# Substitutions in a nanobody against a DUF2853 family protein

The surface this nanobody covers on its target, a DUF2853 family protein, is made of helices and their neighbouring loops. It mixes acidic, polar and hydrophobic side chains drawn from both ends of the sequence and from a stretch between them.

Target sequence: MADTDWSEDVKKYVPDADDNAIAGIVRHCGIALQSRDASLVSFTDKSELERVREKFLKKKLGLSMSDAELDGAIATIGDKLKDVRNKNRVTVYYLLADHFGKLSDFA

Starting nanobody: QVQLVESGGGLVQAGGSLRLSCAASGFKSRFGHMAWFRRAPGKEREFVAYISTSGVFTEYTDSVKGRFTISRDHAKNTVSLQMNSLRPEDTAVYYCAKGSNPYESSYTYWGQGTRVTVSA

Co-folded model of the target and the binder:
């Protein structure tokens, strides 16, 4: 059963979000989306944010900026989502890829 | 064939406002940051503002912060620059540009420019 529509949450912030890019990010997240905890990003968990920086931003997106610049971008996404209790990983990754101009990598 | 076409330039008195528009056509992908640059007489082209593909992220050069607002309309495939509280030093040819990554690449596509003249 397809019980979660990850695109619904993305489109709350980006009404014109590209469905192919969303699908690509869903594929990237893979099995993490089957777990409630792994499908969310905690912006108060330092280890979680380090994994986002190292595995998503550096490895997947291929970014070579300093840790400070990458952490600043993560904080910017966190601020954009500050009114949301549960921050969906698909949405966080979509916004990060958009911020760095890497959405076409997923479409 | 890809094309960026600016419009909305003109002559305005200091303190006035103008709204620039950039129509994008012929692009196969909607992805990429859009930006405004300007070139004043005798000066190098300088960055003015950019907006991300989603429209969520914007940045401005310091001299225009609080006065200029960049916006994007994907349905019309346009990017706009609302310029308020104009000053004589804003006089320039304004160029629309499109690129993929404002942090790691230069802008690849440029319009022909629209002239803005701000009189004292």
């Amino acid at each position: 059963m397809a019980d979660t529509d990850w695109s619904e949450d993305v489109k709350k912030y980006v009404p014109d979000a590209d469905d192919n890019a969303i699908a690509g990010i869903v594929r990237h997240c893979g099995i993490a989306l089957q777990s409630r905890d792994a499908s969310l990003v905690s912006f108060t968990d330092k280890s979680e944010l380090e994994r986002v920086r190292e595995k998503f931003l550096k490895k997947k997106l291929g970014l070579s900026m300093s840790d400070a610049e990458l952490d600043g971008a993560i904080a910017t996404i966190g601020d954009k989502l500050k009114d949301v209790r549960n921050k969906n990983r698909v949405t966080v990754y979509y916004l990060l890829a958009d911020h760095f101009g890497k959405l076409s990598d997923f479409a | 064939q890809v094309q960026l076409v600016e419009s909305g330039g003109g002559l305005v008195q200091a303190g006035g406002s103008l709204r620039l528009s950039c129509a994008a056509s012929g692009f196969k992908s909607r992805f990429g940051h859009m930006a405004w640059f300007r070139r004043a007489p005798g000066k190098e082209r300088e960055f003015v503002a950019y907006i991300s593909t989603s429209g969520v992220f914007t940045e401005y050069t310091d001299s225009v912060k609080g006065r200029f607002t960049i916006s994007r309309d994907h349905a019309k495939n346009t990017v706009s620059l609302q310029m308020n509280s104009l000053r004589p030093e804003d006089t320039a040819v304004y160029y629309c540009a499109k690129g993929s990554n404002p942090y790691e690449s230069s802008y690849t596509y440029w319009g022909q420019g629209t002239r803005v003249t701000v009189s004292a």

All structures and outcomes here are computed, so every change in binding is a prediction and none is a measurement. Each mutant is made from the running best and compared with it. Residues are numbered sequentially along each chain, not by an antibody scheme, and CDR1, CDR2 and CDR3 are the nanobody's variable loops.

## 1. What does F31→I do in CDR1?

The mutant underperforms the starting design in silico. Neither version settles into a reliable position on the target, so no contacts explain the cost of trading an aromatic ring for a branched aliphatic chain. The starting design remains the running best.

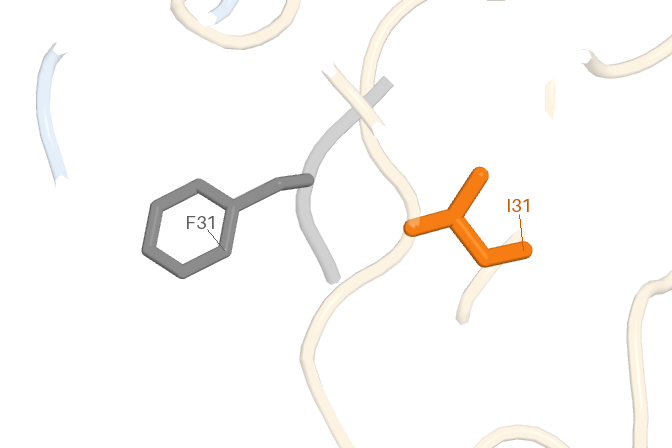
F31→I, with the old binder overlaid on the new pose, the old side chain gray and the new orange; target residues, blue in other close-ups, are too distant to appear. Each close-up shows one of several predicted models, with close polar atoms joined by dashes; the discussion ignores those that don't recur across predictions.

## 2. How does P102→R fare in CDR3?

It is predicted to strengthen binding greatly and becomes the running best. The nanobody now takes up a defined pose, although its R102 only grazes target H99. So light a contact hardly explains the gain. A positive charge may suit the acidic groups on this surface, or removing proline may free the loop.

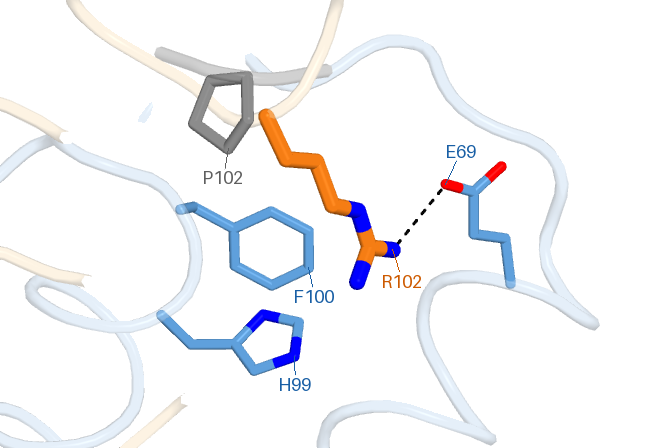
P102→R beside target E69, H99 and F100.

## 3. What follows from S29→T/R102→Y in CDR1 and CDR3?

The modelled interface deteriorates sharply, and both substitutions are dropped. Binder S29 has no steady partner and R102 just reaches target H99, yet the mutant cannot be placed with confidence. Loss of the flexible, charged arginine is a plausible cause, but the two changes are not separated.

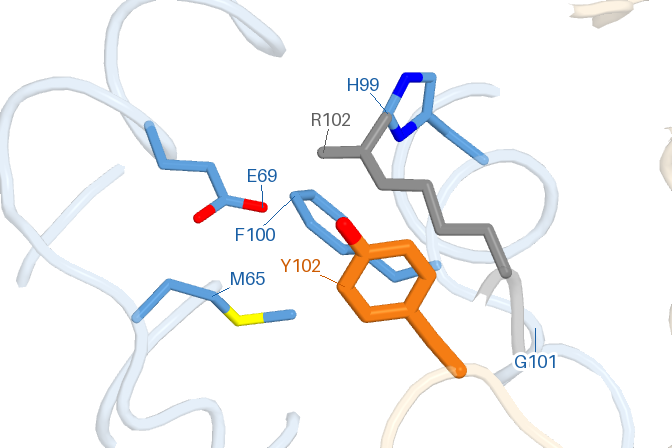
R102→Y overlaid on the earlier pose, with target M65, E69, H99, F100 and G101.

## 4. What is the effect of F31→L in CDR1?

This mutant underperforms by a wide margin in silico. In the running best, binder F31 lies against target D18, L103, S104 and A107; with leucine, no dependable pose emerges. Leucine is also hydrophobic, which suggests that the ring's size and flat shape matter. F31 stays.

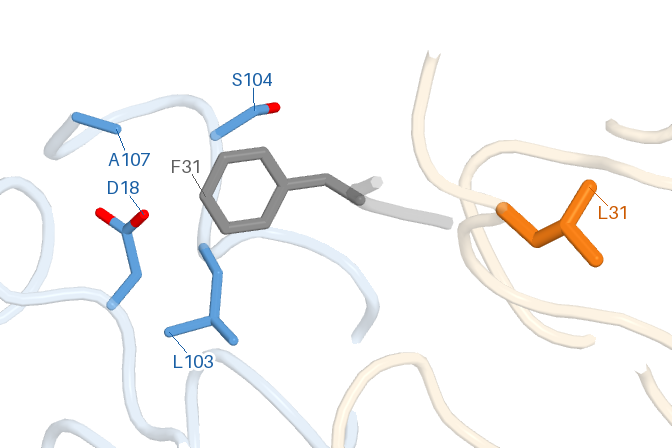
F31→L overlaid on the earlier pose, with target D18, L103, S104 and A107.

## 5. What happens with F31→R?

Arginine is predicted to be strongly deleterious and is not kept. Although target D18 offers an opposite charge, the ring's packing against that residue, L103, S104 and A107 gives way to an uncertain placement. A nearby acid apparently does not make a flexible cation a good replacement for an aromatic ring.

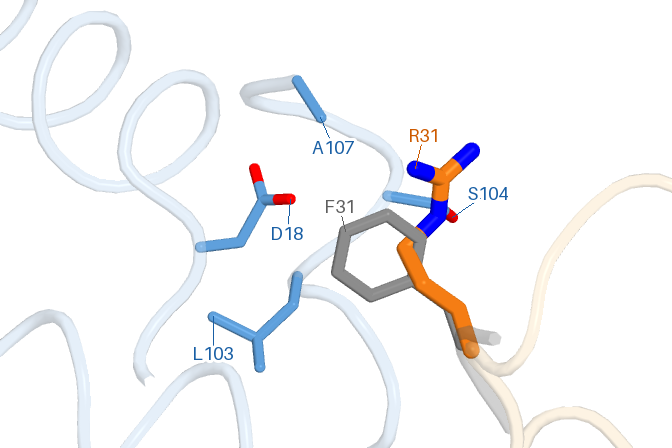
F31→R overlaid on the earlier pose, near target D18, L103, S104 and A107.

## 6. How does the CDR1 pair F31→Y/H33→F perform?

The modelled interface improves greatly, making this mutant the running best. Binder Y31 keeps the packing against target D18, L103, S104 and A107 and adds a hydrogen bond to D18, as its hydroxyl allows. Binder position 33 trades histidine's hydrogen bond to the target H99 backbone for phenylalanine's contact with target G101, whose lack of a side chain can let a ring lie close. Either substitution, or both, could supply the gain.

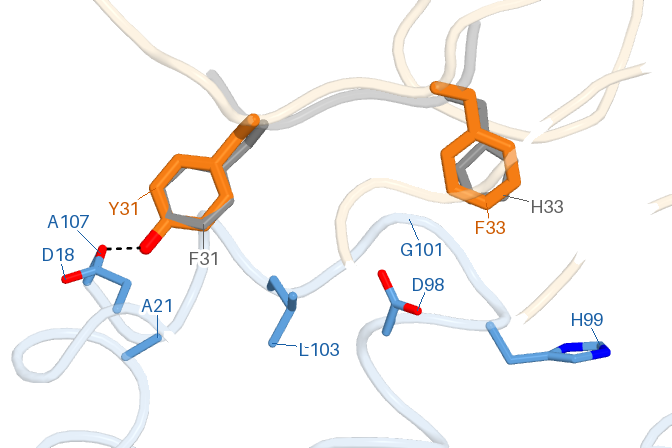
F31→Y/H33→F among target D18, H99, G101, L103 and A107.

## 7. What does G55→M do in CDR2?

It is predicted to weaken binding severely, so glycine stays. Binder G55 only brushes target D98, but methionine leaves the nanobody without a clear pose. The loop may have little room for a side chain here, or may need backbone angles that glycine adopts most easily.

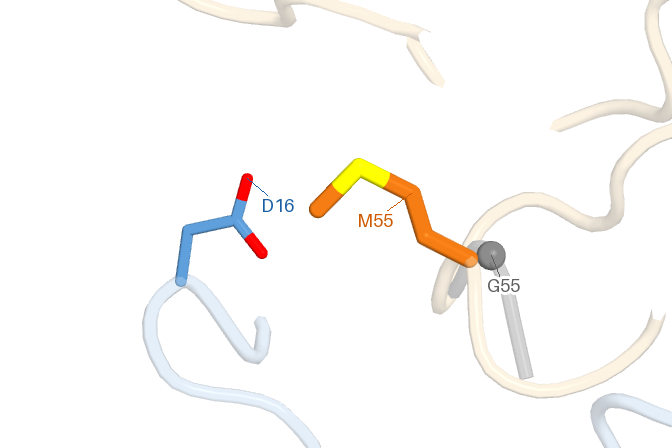
G55→M with target D16.

## 8. What comes of Y31→L/V56→L in CDR1 and CDR2?

The pair underperforms in silico and is set aside. Binder L31 still meets target D18, L103 and S104, but loses the hydrogen bond to D18 and the reach to A107. Binder position 56 shifts from target K80 and L95 to Y13 and V14. The lost tyrosine contacts look the likelier cause, though this mutant alone cannot establish that.

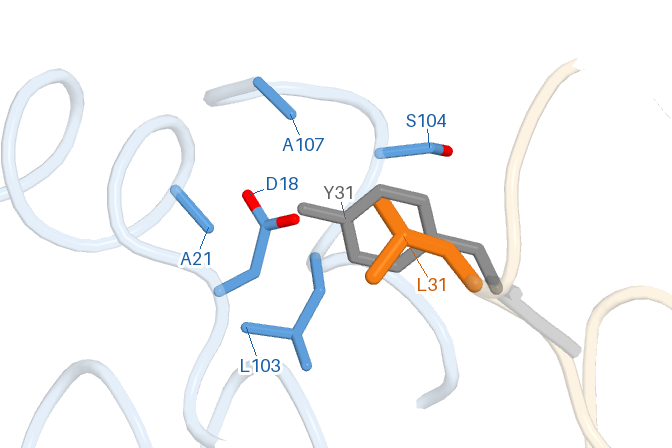
Y31→L with target D18, A21, L103, S104 and A107.

## 9. How does F57→N fare in CDR2?

The modelled interface deteriorates markedly, and F57 is retained. This binder ring nestles among target T76, I77, K80, L95, D98 and H99, whereas the asparagine mutant has no reliable placement. A small amide is probably a poor partner for the hydrocarbon surfaces of I77, L95 and the K80 stalk.

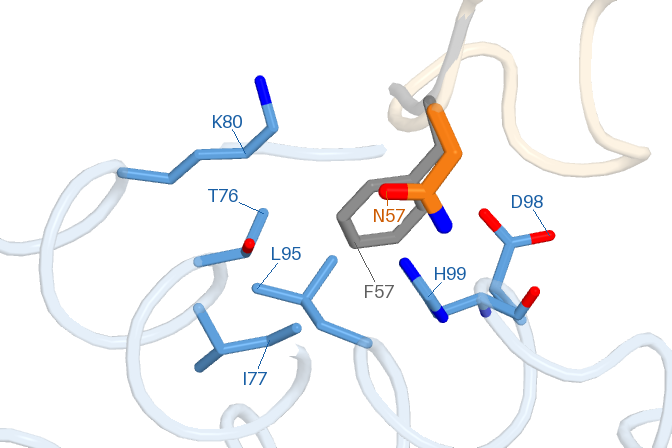
F57→N overlaid on the earlier pose, with target T76, I77, K80, L95, D98 and H99.

## 10. What is the effect of G55→H?

Histidine is predicted to be highly deleterious, leaving the running best unchanged. The pose in which binder G55 skims target D98 is no longer found with confidence. Histidine and methionine differ chemically but fare alike, which points to a constraint of space or backbone shape.

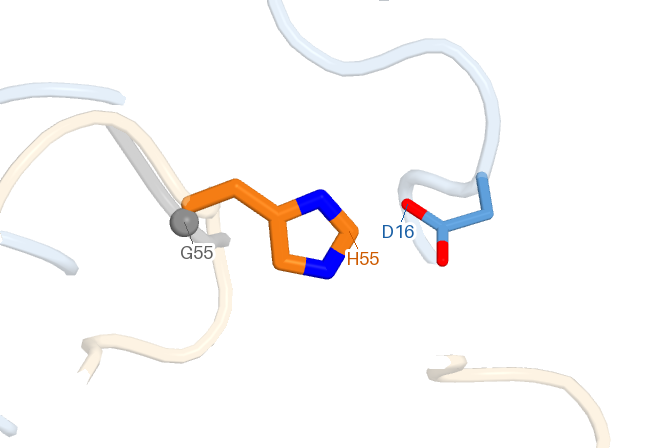
G55→H with target D16.

## 11. What happens with F57→Q?

In silico, this mutant underperforms heavily and is discarded. Glutamine is longer than asparagine, but it too yields no settled pose. The target patch around I77 and L95, which binder F57 covers, seems to need a broad nonpolar face that neither amide provides.

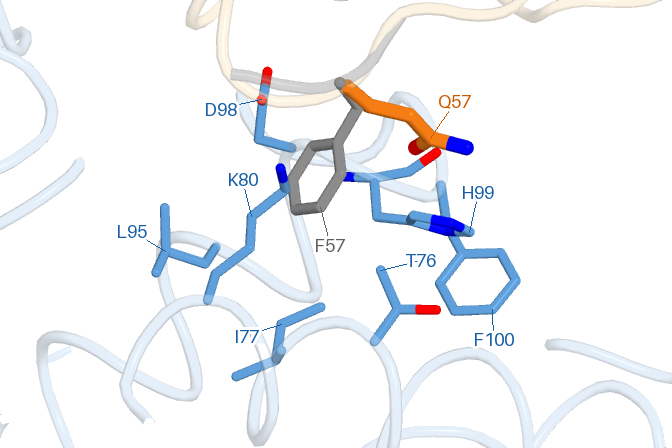
F57→Q overlaid on the earlier pose, with target T76, I77, K80, L95, D98, H99 and F100.

## 12. What does V56→L do on its own?

It is predicted to be roughly neutral, and valine stays. Binder L56 again exchanges target K80 and L95 for Y13 and V14, apparently an even trade of packing partners. This suggests that the decline in mutant 8 comes mainly from Y31→L.

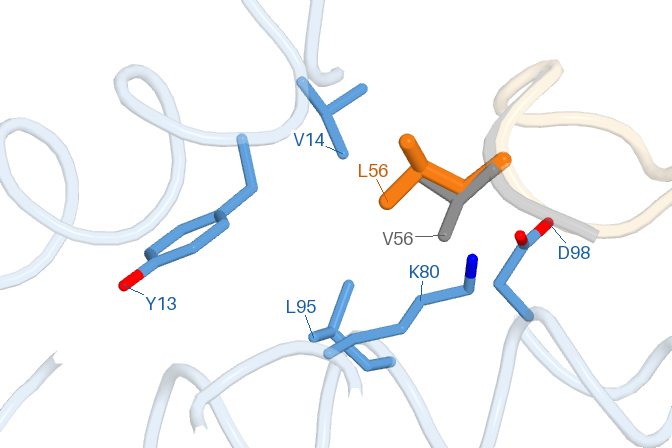
V56→L with target Y13, V14, K80, L95 and D98.

## 13. How does K28→P perform in CDR1?

The mutant outperforms the running best in silico and replaces it. Neither lysine nor proline makes a lasting contact with the target, so contacts do not explain the result. Proline restricts the backbone and might help hold CDR1 in a suitable shape.

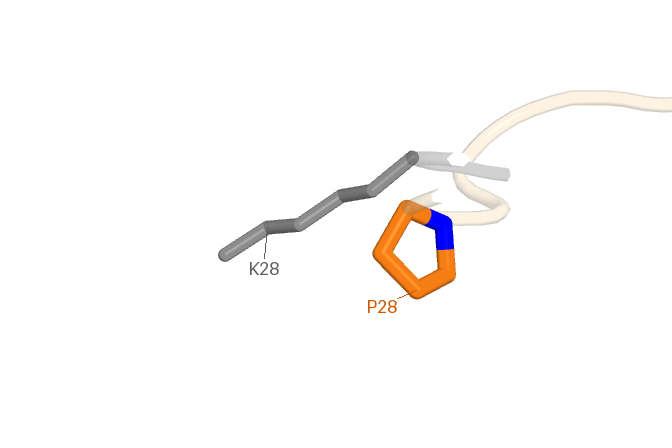
K28→P, with no target residue near enough to be drawn.

## 14. What follows from R102→T in CDR3?

Binding is predicted to weaken greatly, so arginine is kept. In the current running best, binder R102 forms a salt bridge with target E69 and a hydrogen bond to H99, well beyond its earlier light touch. With threonine the pose becomes uncertain, probably because this short, neutral side chain lacks both reach and charge.

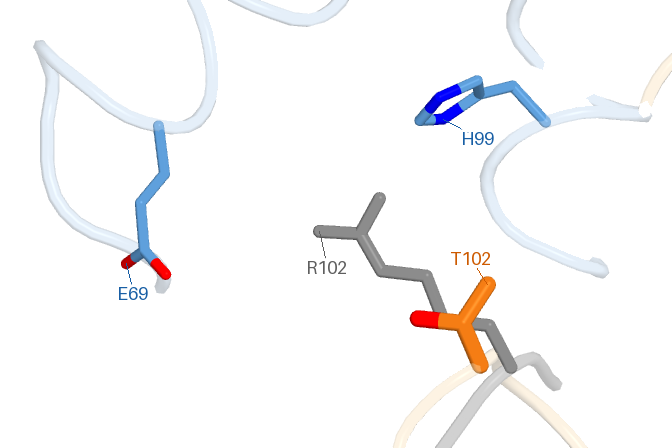
R102→T with target E69 and H99.

## 15. What is the effect of Y31→S in CDR1?

The modelled interface deteriorates steeply, and tyrosine stays. Binder Y31 hydrogen-bonds to target D18 and rests against L103, S104 and A107, while serine makes only faint contact with S104.

The losses extend further. Binder R30 gives up its salt bridge with target D16 and its hydrogen bond to that residue's backbone, and binder R102 loses its hydrogen bond to target H99. The ring therefore seems to help seat other parts of the interface.

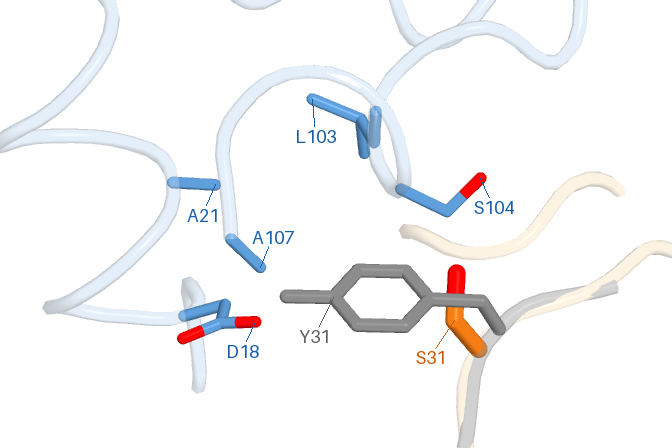
Y31→S with target D18, A21, L103, S104 and A107.

## 16. How does V56→I fare in CDR2?

Predicted binding is essentially unchanged, and the running best keeps valine. Binder I56 preserves the contacts with target K80 and L95 and adds one with V14. As with leucine, the extra carbon is accommodated, but touching more of the target does not automatically bring a gain.

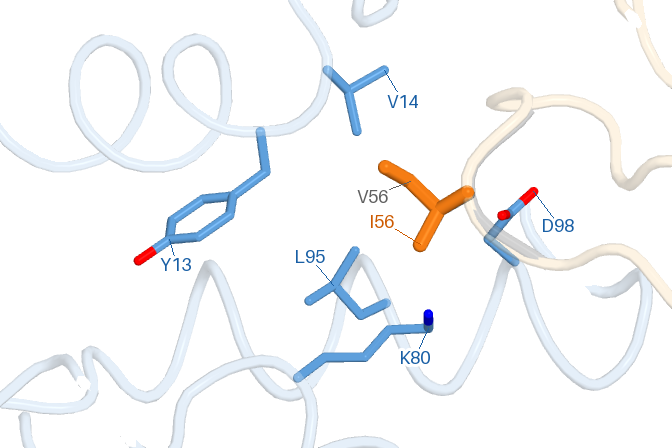
V56→I with target Y13, V14, K80, L95 and D98.

## 17. What does S54→N do in CDR2?

The substitution is predicted to be strongly deleterious and is not carried forward. Binder S54 sits against target V14 and D98, hydrogen-bonding to D98 through both backbone and side chain. The mutant has no well-defined pose. Asparagine can also form hydrogen bonds, but its larger amide probably does not fit this close arrangement.

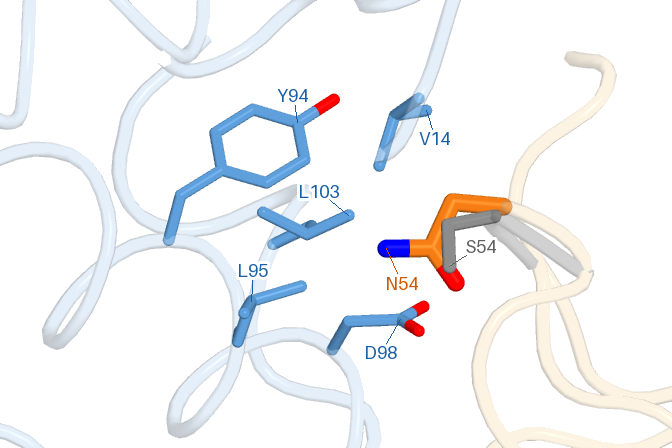
S54→N overlaid on the earlier pose, with target V14, Y94, L95, D98 and L103.

## The overall best and what the target wants

The overall best is mutant 13, which carries K28→P/F31→Y/H33→F/P102→R and far outperforms the starting design in silico, with a confidently modelled interface.

Final nanobody: QVQLVESGGGLVQAGGSLRLSCAASGFPSRYGFMAWFRRAPGKEREFVAYISTSGVFTEYTDSVKGRFTISRDHAKNTVSLQMNSLRPEDTAVYYCAKGSNRYESSYTYWGQGTRVTVSA

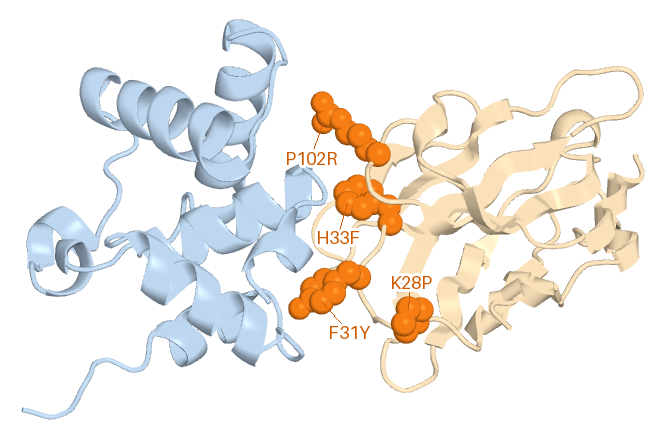
The whole final complex, with the target pale blue, the binder pale orange and side chains that differ from the start as orange spheres.

In CDR1, the predictions favor an aromatic ring at binder position 31. Tyrosine covers target L103, S104 and A107 while hydrogen-bonding to D18. Beside it, binder R30 pairs with target D16, and binder F33 rests on target G101, though the separate worth of each is untested. Proline is favored at binder position 28 without any steady contact.

In CDR2, the modelled interface centres on target D98, which takes hydrogen bonds from binder S52, S54 and the T53 backbone. The predictions favor keeping this stretch compact, with serine at 54 and glycine at 55, and keeping a large hydrophobic ring at 57 against target I77 and L95. Binder position 56 accepts valine, leucine or isoleucine about equally.

In CDR3, they favor a long, positive arginine at binder position 102 to reach target E69 and H99. Binder Y103, never varied, also hydrogen-bonds to target E69 and lies against M65.

The binder changes to avoid, on these predictions, are non-aromatic residues at 31, added bulk at 54 or 55, polar amides at 57 and loss of the arginine at 102.